The target is small ribosomal subunit protein uS15: MSLDTTEKQQLINANQTHGTDTGSVEVQVAMLSERITKLSSHLQENKHDFSSRQGLLKMIGRRKRLLSYVRGKSEQRYNGLITKLGIRG

The starting binder is a nanobody (VHH): QVQLQESGGGLVQAGGSLRLSCAASRSIDSLFGINWYRQPPGMQRELVATIRPFGIINYADSVKGRFTISRDRARNTVYLQMNSLKPEDTGVYYCNAIRLSLDGPEQTHYWGQGTQVTVSS

A model of the two together, with the target as the first chain:
Amino acid sequence: MSLDTTEKQQLINANQTHGTDTGSVEVQVAMLSERITKLSSHLQENKHDFSSRQGLLKMIGRRKRLLSYVRGKSEQRYNGLITKLGIRG
Amino acid sequence: QVQLQESGGGLVQAGGSLRLSCAASRSIDSLFGINWYRQPPGMQRELVATIRPFGIINYADSVKGRFTISRDRARNTVYLQMNSLKPEDTGVYYCNAIRLSLDGPEQTHYWGQGTQVTVSS
Repeated sequence: MSLDTTEKQQLINANQTHGTDTGSVEVQVAMLSERITKLSSHLQENKHDFSSRQGLLKMIGRRKRLLSYVRGKSEQRYNGLITKLGIRG
Repeated sequence: QVQLQESGGGLVQAGGSLRLSCAASRSIDSLFGINWYRQPPGMQRELVATIRPFGIINYADSVKGRFTISRDRARNTVYLQMNSLKPEDTGVYYCNAIRLSLDGPEQTHYWGQGTQVTVSS
């Protein structure tokens, strides 16, 4: 499950206002969060799709790594991002 | 814990308009998504519209151009403006909010009680 072009552009636009860092990591986290949500919903309907379940777990792991990177750069940046995306820590 | 309360449903003639409201008990800016679903009589619940924290909006094909989702962050409220209503739009409309898990695939879903919309011909 991937984001369509309109969803990608909306996410890029929402994150480009920060200036000094293009927000590339934040955009990646936001994109991953959307993909995780769509795939998780798919798996509630298709519980035997083990290939997609493995993909979901990989995306969760990648999001965790990106969040750790952001946290290492700035605790404030990390906290703002997880709050804005509704991620429960 | 998020509590959601829908309002604004009712009986309306075809071609009419209604505005549904979904009031949340805490800031909607800290939720991943707020959605409107509907359940037509005798049918399964279906997604109508979504709004995400960055303002990403999606609509079901059946309502595009007629329905508009919006939010009022100061009032912690999400709206569904329903114009040009058809009998096919009849159903119970539910507000749904999502919070994501950091460490797993789990999502926490919060649901309102629903509000009835009936569109007469």

The site spans several target helices and the tail from G86 to G89. At the start, the binder's CDR1 and CDR2 loops lie against the helices, while CDR3 pairs its backbone with the tail. Numbering runs sequentially along each chain, without an antibody scheme, and every edit is to the binder. All structures and outcomes here are computed, not measured.

## Design 1

Problem: Binder F54 rests on target A14, N15, A30, K84 and L85, binder L100 lies along the tail, and binder D103 forms a salt bridge with target K64. What does F54I+L100E+D103E do?

Solution: It underperforms the starting design in silico, so the start remains the incumbent, the best design so far. No reliable pose emerges, leaving no contacts to explain the loss.

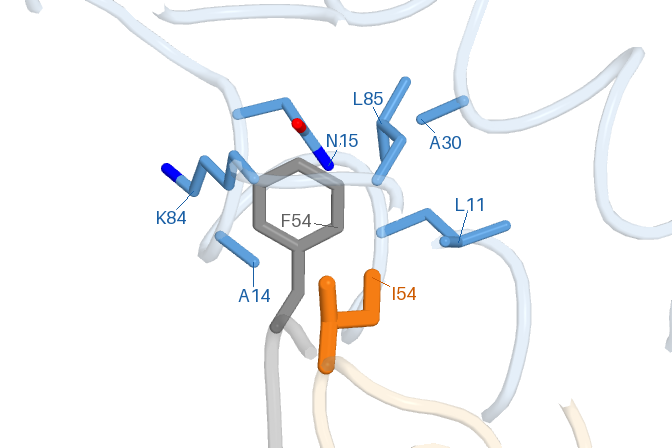
F54I near target A14, A30 and L85, with the old side chain gray, the new one orange and target residues blue. Here and below, any dashes link polar atoms that lie close in one sampled model; the text counts only contacts that most of the models share.

## Design 2

Problem: Binder L100 touches target I87 and makes backbone hydrogen bonds with target G86 and R88. How does L100H fare?

Solution: It outperforms the incumbent in silico and is carried forward. Histidine keeps those contacts, adds packing against target S33 and I36, and hydrogen-bonds to target T37 and R63. A compact ring with polar nitrogens probably suits this partly polar pocket better than leucine does.

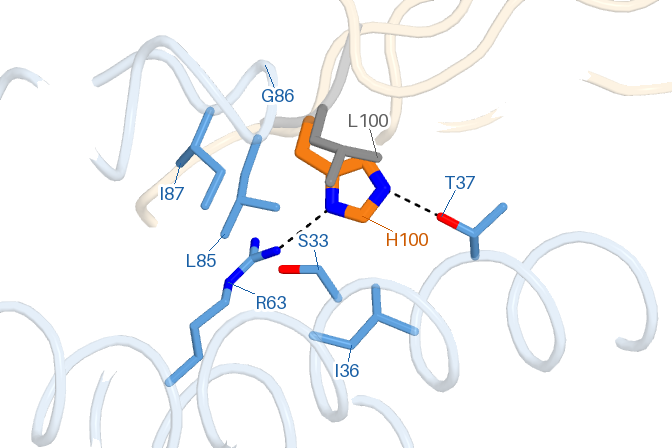
L100H among target S33, I36, T37, R63 and I87.

## Design 3

Problem: Binder H100 hydrogen-bonds to target T37 and R63. What follows from H100R?

Solution: The design underperforms by a wide margin in silico, and histidine stays. The model cannot place the binder with confidence. Arginine may be too long for the pocket, or be repelled by target R63.

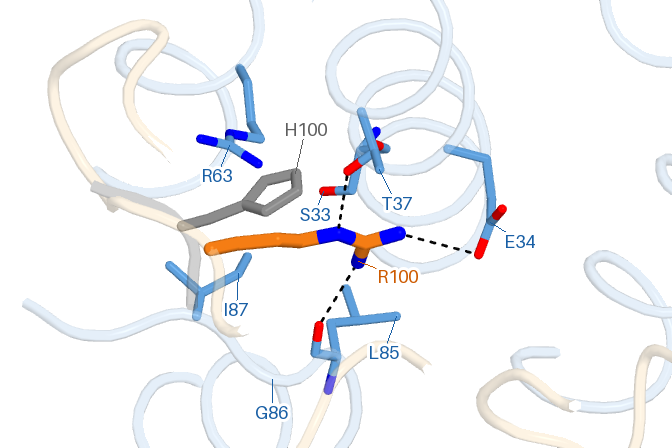
H100R beside target S33, T37 and R63.

## Design 4

Problem: Binder F54 sits in the patch around target A14 and L85, binder S101 has a backbone hydrogen bond to target R63, and binder D103 pairs with target K64. What about F54Y+S101D+D103N?

Solution: Together they outperform the incumbent in silico, and all three are kept. Y54 holds most of the patch, D101 retains the backbone bond, and N103 replaces the salt bridge with a hydrogen bond. Binder Q107 also gains a bond to target T37, which may help, but no single edit can be credited.

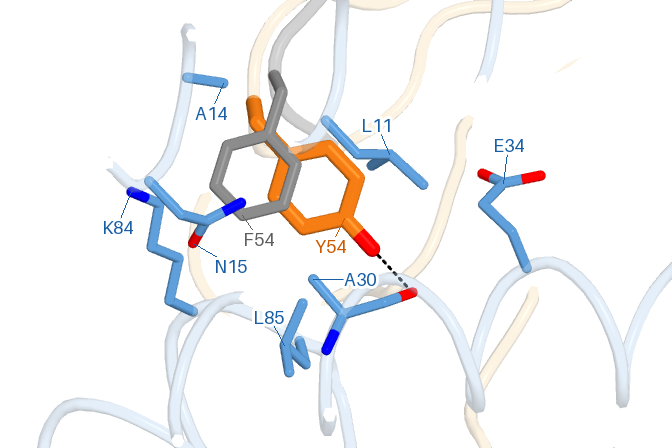
F54Y against target A14, A30, K84 and L85.

## Design 5

Problem: Binder F32 covers target S33, E34, T37 and L85, binder Y54 meets target A14, A30, K84 and L85, and binder Q107 bonds to target T37. How does F32W+Y54I+Q107N compare?

Solution: In silico it underperforms badly and is discarded. W32 adds hydrogen bonds to target E34 and T37, but I54 loses target A30 and L85, and N107 shifts to target S40. Thinner packing at 54 and several lost CDR3 hydrogen bonds may outweigh the gains.

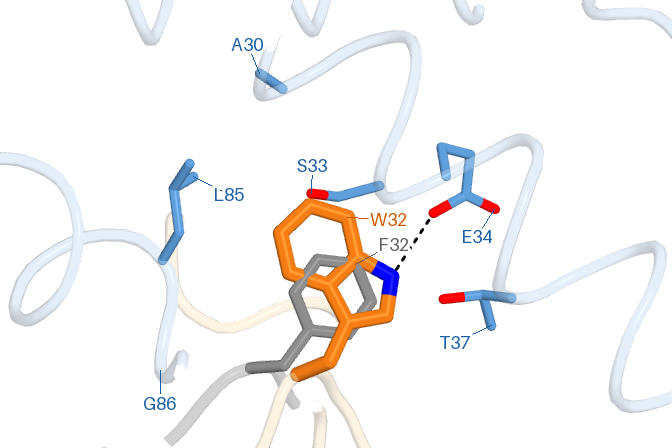
F32W beside target S33, E34, T37 and L85.

## Design 6

Problem: Binder D29 grazes target T83 and K84, binder F32 lies on the helix around target E34, and binder I56 leans on target Q10 and L11. What does D29N+F32K+I56T bring?

Solution: It falls far below the incumbent in silico, with no dependable pose. Giving up two hydrophobic contact residues is a plausible cause, though the edits cannot be separated.

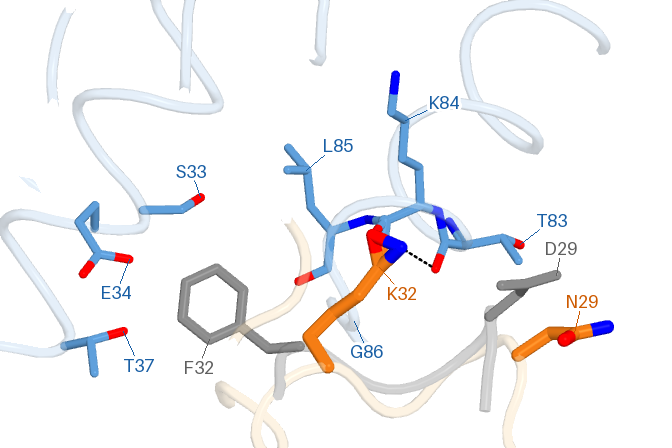
F32K and D29N near target E34, T37, T83 and K84.

## Design 7

Problem: Binder F32 contacts target S33, E34, T37 and L85. What happens when F32Y adds a hydroxyl?

Solution: The design roughly ties in silico, so the incumbent keeps F32. Tyrosine hydrogen-bonds to both the side chain and backbone of target E34. Those bonds may only repay the cost of taking polar groups out of water.

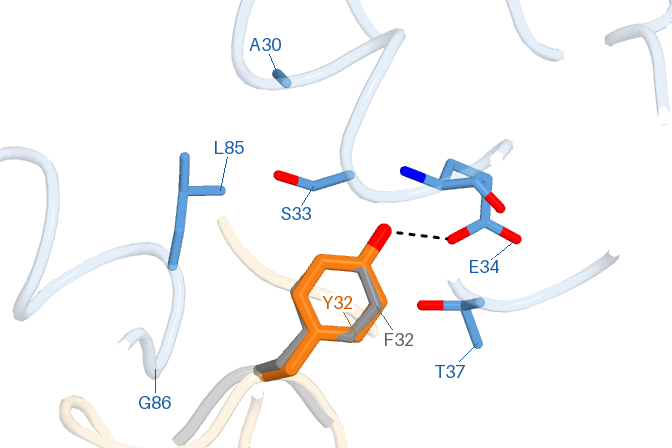
F32Y next to target S33, E34 and T37.

## Design 8

Problem: Binder Q107 touches and hydrogen-bonds to target T37. Where does Q107V lead?

Solution: Valine outperforms glutamine in silico and joins the incumbent. It sits against target S40, while binder I98 reaches target T37 and binder L102 reaches target L67. Some other contacts go, but the smaller side chain seems to let CDR3 settle more favorably.

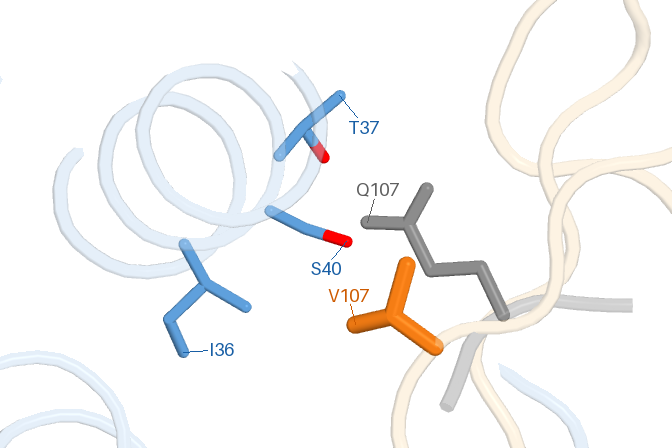
Q107V near target I36, T37 and S40.

## Design 9

Problem: Binder L31 only brushes target G86. What is the effect of L31F?

Solution: This design underperforms in silico and is dropped. The ring makes only glancing contact with target L85 and G86, and binder E106 loses a salt bridge with target K64. The added bulk apparently buys little packing.

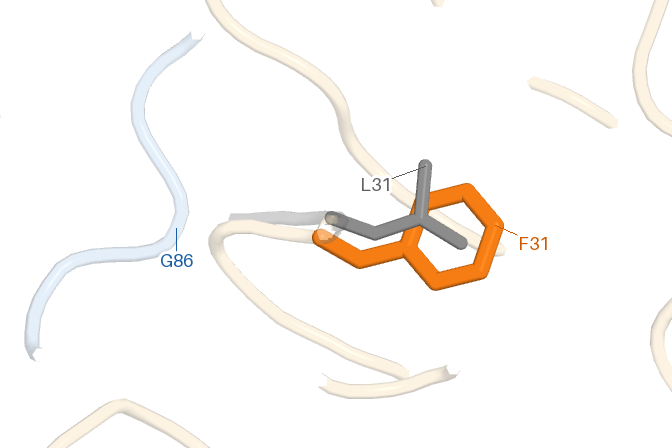
L31F beside target G86.

## Design 10

Problem: Binder S30 skims target G86, binder R52 forms a salt bridge with target E34, and binder I56 touches target Q10 and L11. How does S30I+R52K+I56Q do?

Solution: The incumbent stays, as the trio underperforms in silico. I30 remains peripheral and K52 preserves the bridge, but Q56 loses target L11. That loss may contribute, as may a broken backbone bond between binder H100 and target R88.

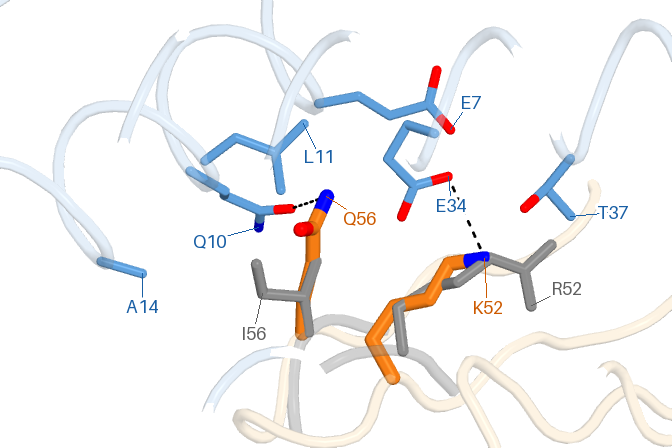
I56Q and R52K near target Q10, L11 and E34.

## Design 11

Problem: Binder R52 pairs with target E34, and binder H100 bonds to target T37 and R63. What comes of R52K+H100L?

Solution: The pair underperforms heavily in silico and is not kept. K52 bridges to both target E7 and E34, while L100 gives up target I36, T37 and R63. The pocket losses are the likelier cause, though this design alone cannot show it.

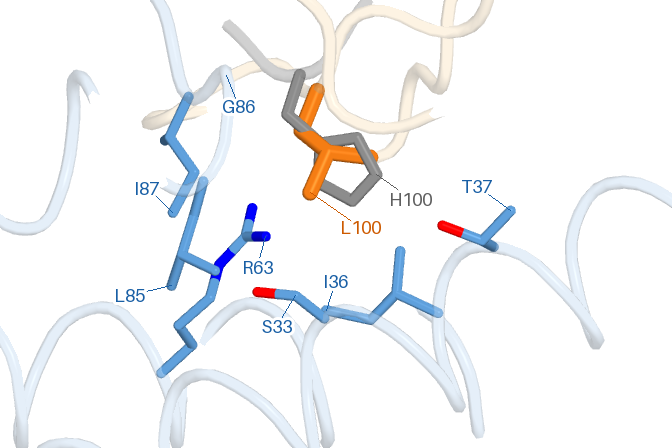
H100L among target I36, T37, R63 and I87.

## Design 12

Problem: Binder H100 fills the pocket lined by target S33, I36, T37, R63 and I87. What does H100L do alone?

Solution: It too underperforms by a large margin in silico, so H100 remains. Leucine still pairs its backbone with the tail, but its side chain cannot hydrogen-bond. This edit suffices for a large loss, suggesting that histidine's polar contacts and fit matter.

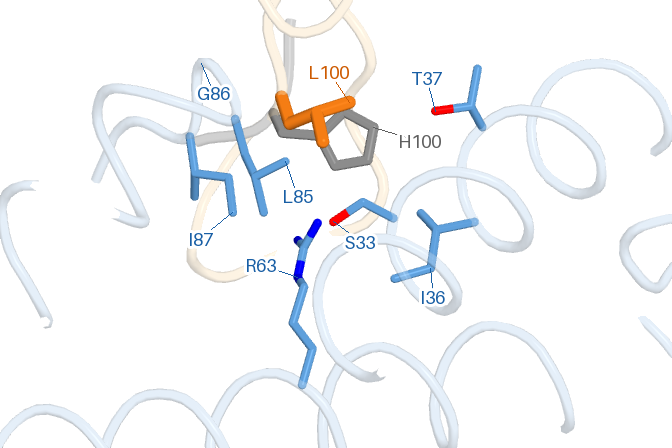
H100L facing target S33, T37 and R63.

## Design 13

Problem: Binder N58 hardly reaches target E7 and Q10, binder D101 touches target R88, and binder V107 meets target S40. How does N58K+D101S+V107Q turn out?

Solution: In silico, it greatly underperforms the incumbent and is set aside. K58 gains a salt bridge with target E7 but approaches the like charge of target K38. Q107 returns to target T37, and binder I98 loses its contact there. Either repulsion or the shift in CDR3 could be responsible.

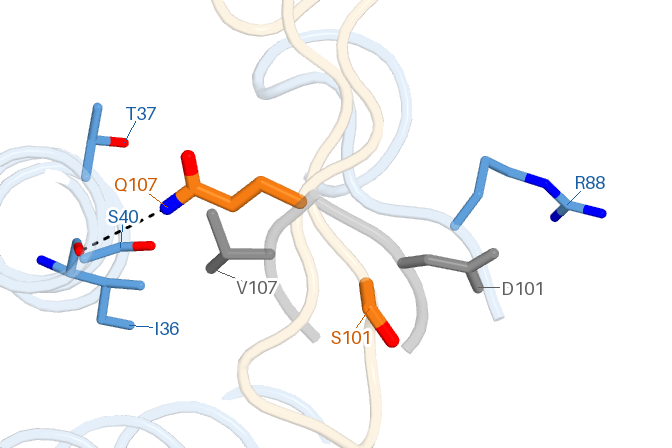
V107Q and D101S near target T37, S40 and R88.

## Design 14

Problem: Binder F32 now rests on target S33, E34 and T37, and binder D101 on target R88. What does F32Y+D101S yield?

Solution: It outperforms in silico and becomes the incumbent. Y32 makes its two hydrogen bonds to target E34, while S101 scarcely meets target R88. Since F32Y was neutral in design 7, its value may depend on the residues at binder positions 101 and 107.

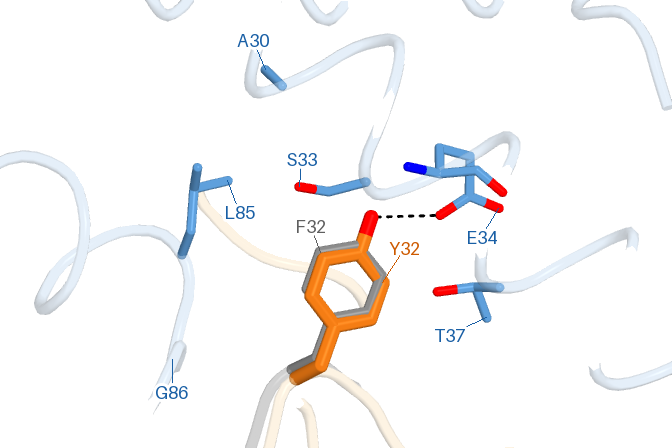
F32Y against target S33, E34 and T37.

## Design 15

Problem: Binder Y32 bonds twice to target E34. With binder S101 in place, what does Y32F change?

Solution: The reversal underperforms in silico, and tyrosine is retained. Phenylalanine covers the same helix without either hydrogen bond, which suggests that the hydroxyl is useful in this setting.

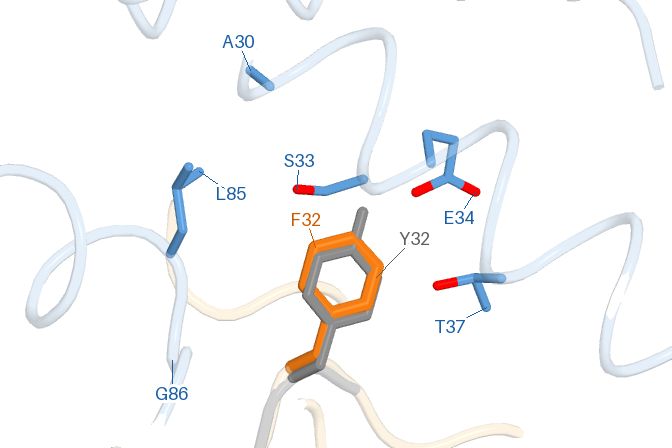
Y32F beside target S33, E34 and T37.

## Design 16

Problem: Binder Y54 nestles among target L11, A14, N15, K84 and L85, with a hydrogen bond to N15. How does Y54W compare?

Solution: Tryptophan underperforms tyrosine in silico and is not adopted. It occupies much the same patch but loses target N15, and binder H100 slips off target I36. The larger ring probably sacrifices a useful bond and disturbs the fit.

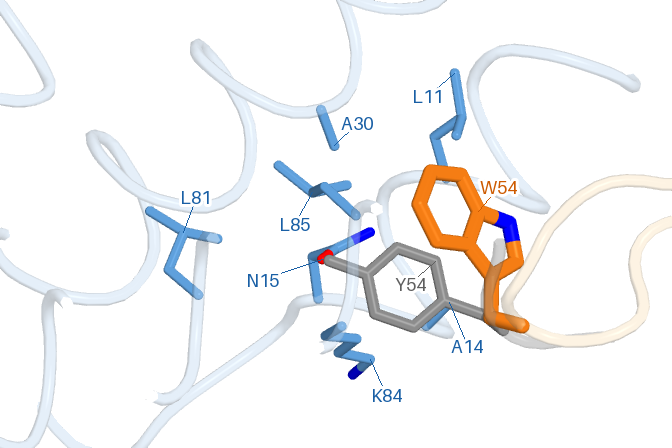
Y54W among target L11, A14, N15, K84 and L85.

## What the target wants

The best overall is design 14, which carries F32Y+F54Y+L100H+D103N+Q107V and far outperforms the start in silico, with a confidently predicted interface.

Its sequence is: QVQLQESGGGLVQAGGSLRLSCAASRSIDSLYGINWYRQPPGMQRELVATIRPYGIINYADSVKGRFTISRDRARNTVYLQMNSLKPEDTGVYYCNAIRHSLNGPEVTHYWGQGTQVTVSS

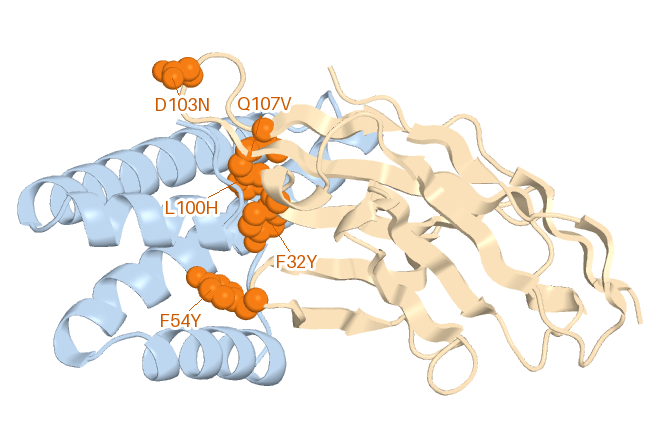
The whole final complex, with the target pale blue, the binder pale orange and side chains that differ from the start as orange spheres.

The predictions most clearly favor histidine at binder position 100, bonding to target T37 and R63, while the backbones of binder H100 and L102 pair with target R88. They also favor a small hydrophobic valine at 107 against target S40 and, in the final setting, tyrosine at 32 bonding to target E34.

In CDR2, the favored design has Y54 between target N15 and L85, R52 paired with target E34, and hydrophobic I56 on target L11. Support for binder R52, I56 and N103, and for tyrosine over phenylalanine at 54, is less direct because it comes from combined edits.

The predictions argue against leucine or arginine at 100, tryptophan at 54 and phenylalanine at 31. Combinations with isoleucine at 54, lysine or tryptophan at 32, or a polar residue at 56 also fare poorly. An extra salt bridge is not expected to rescue a design that disturbs the fit of CDR3.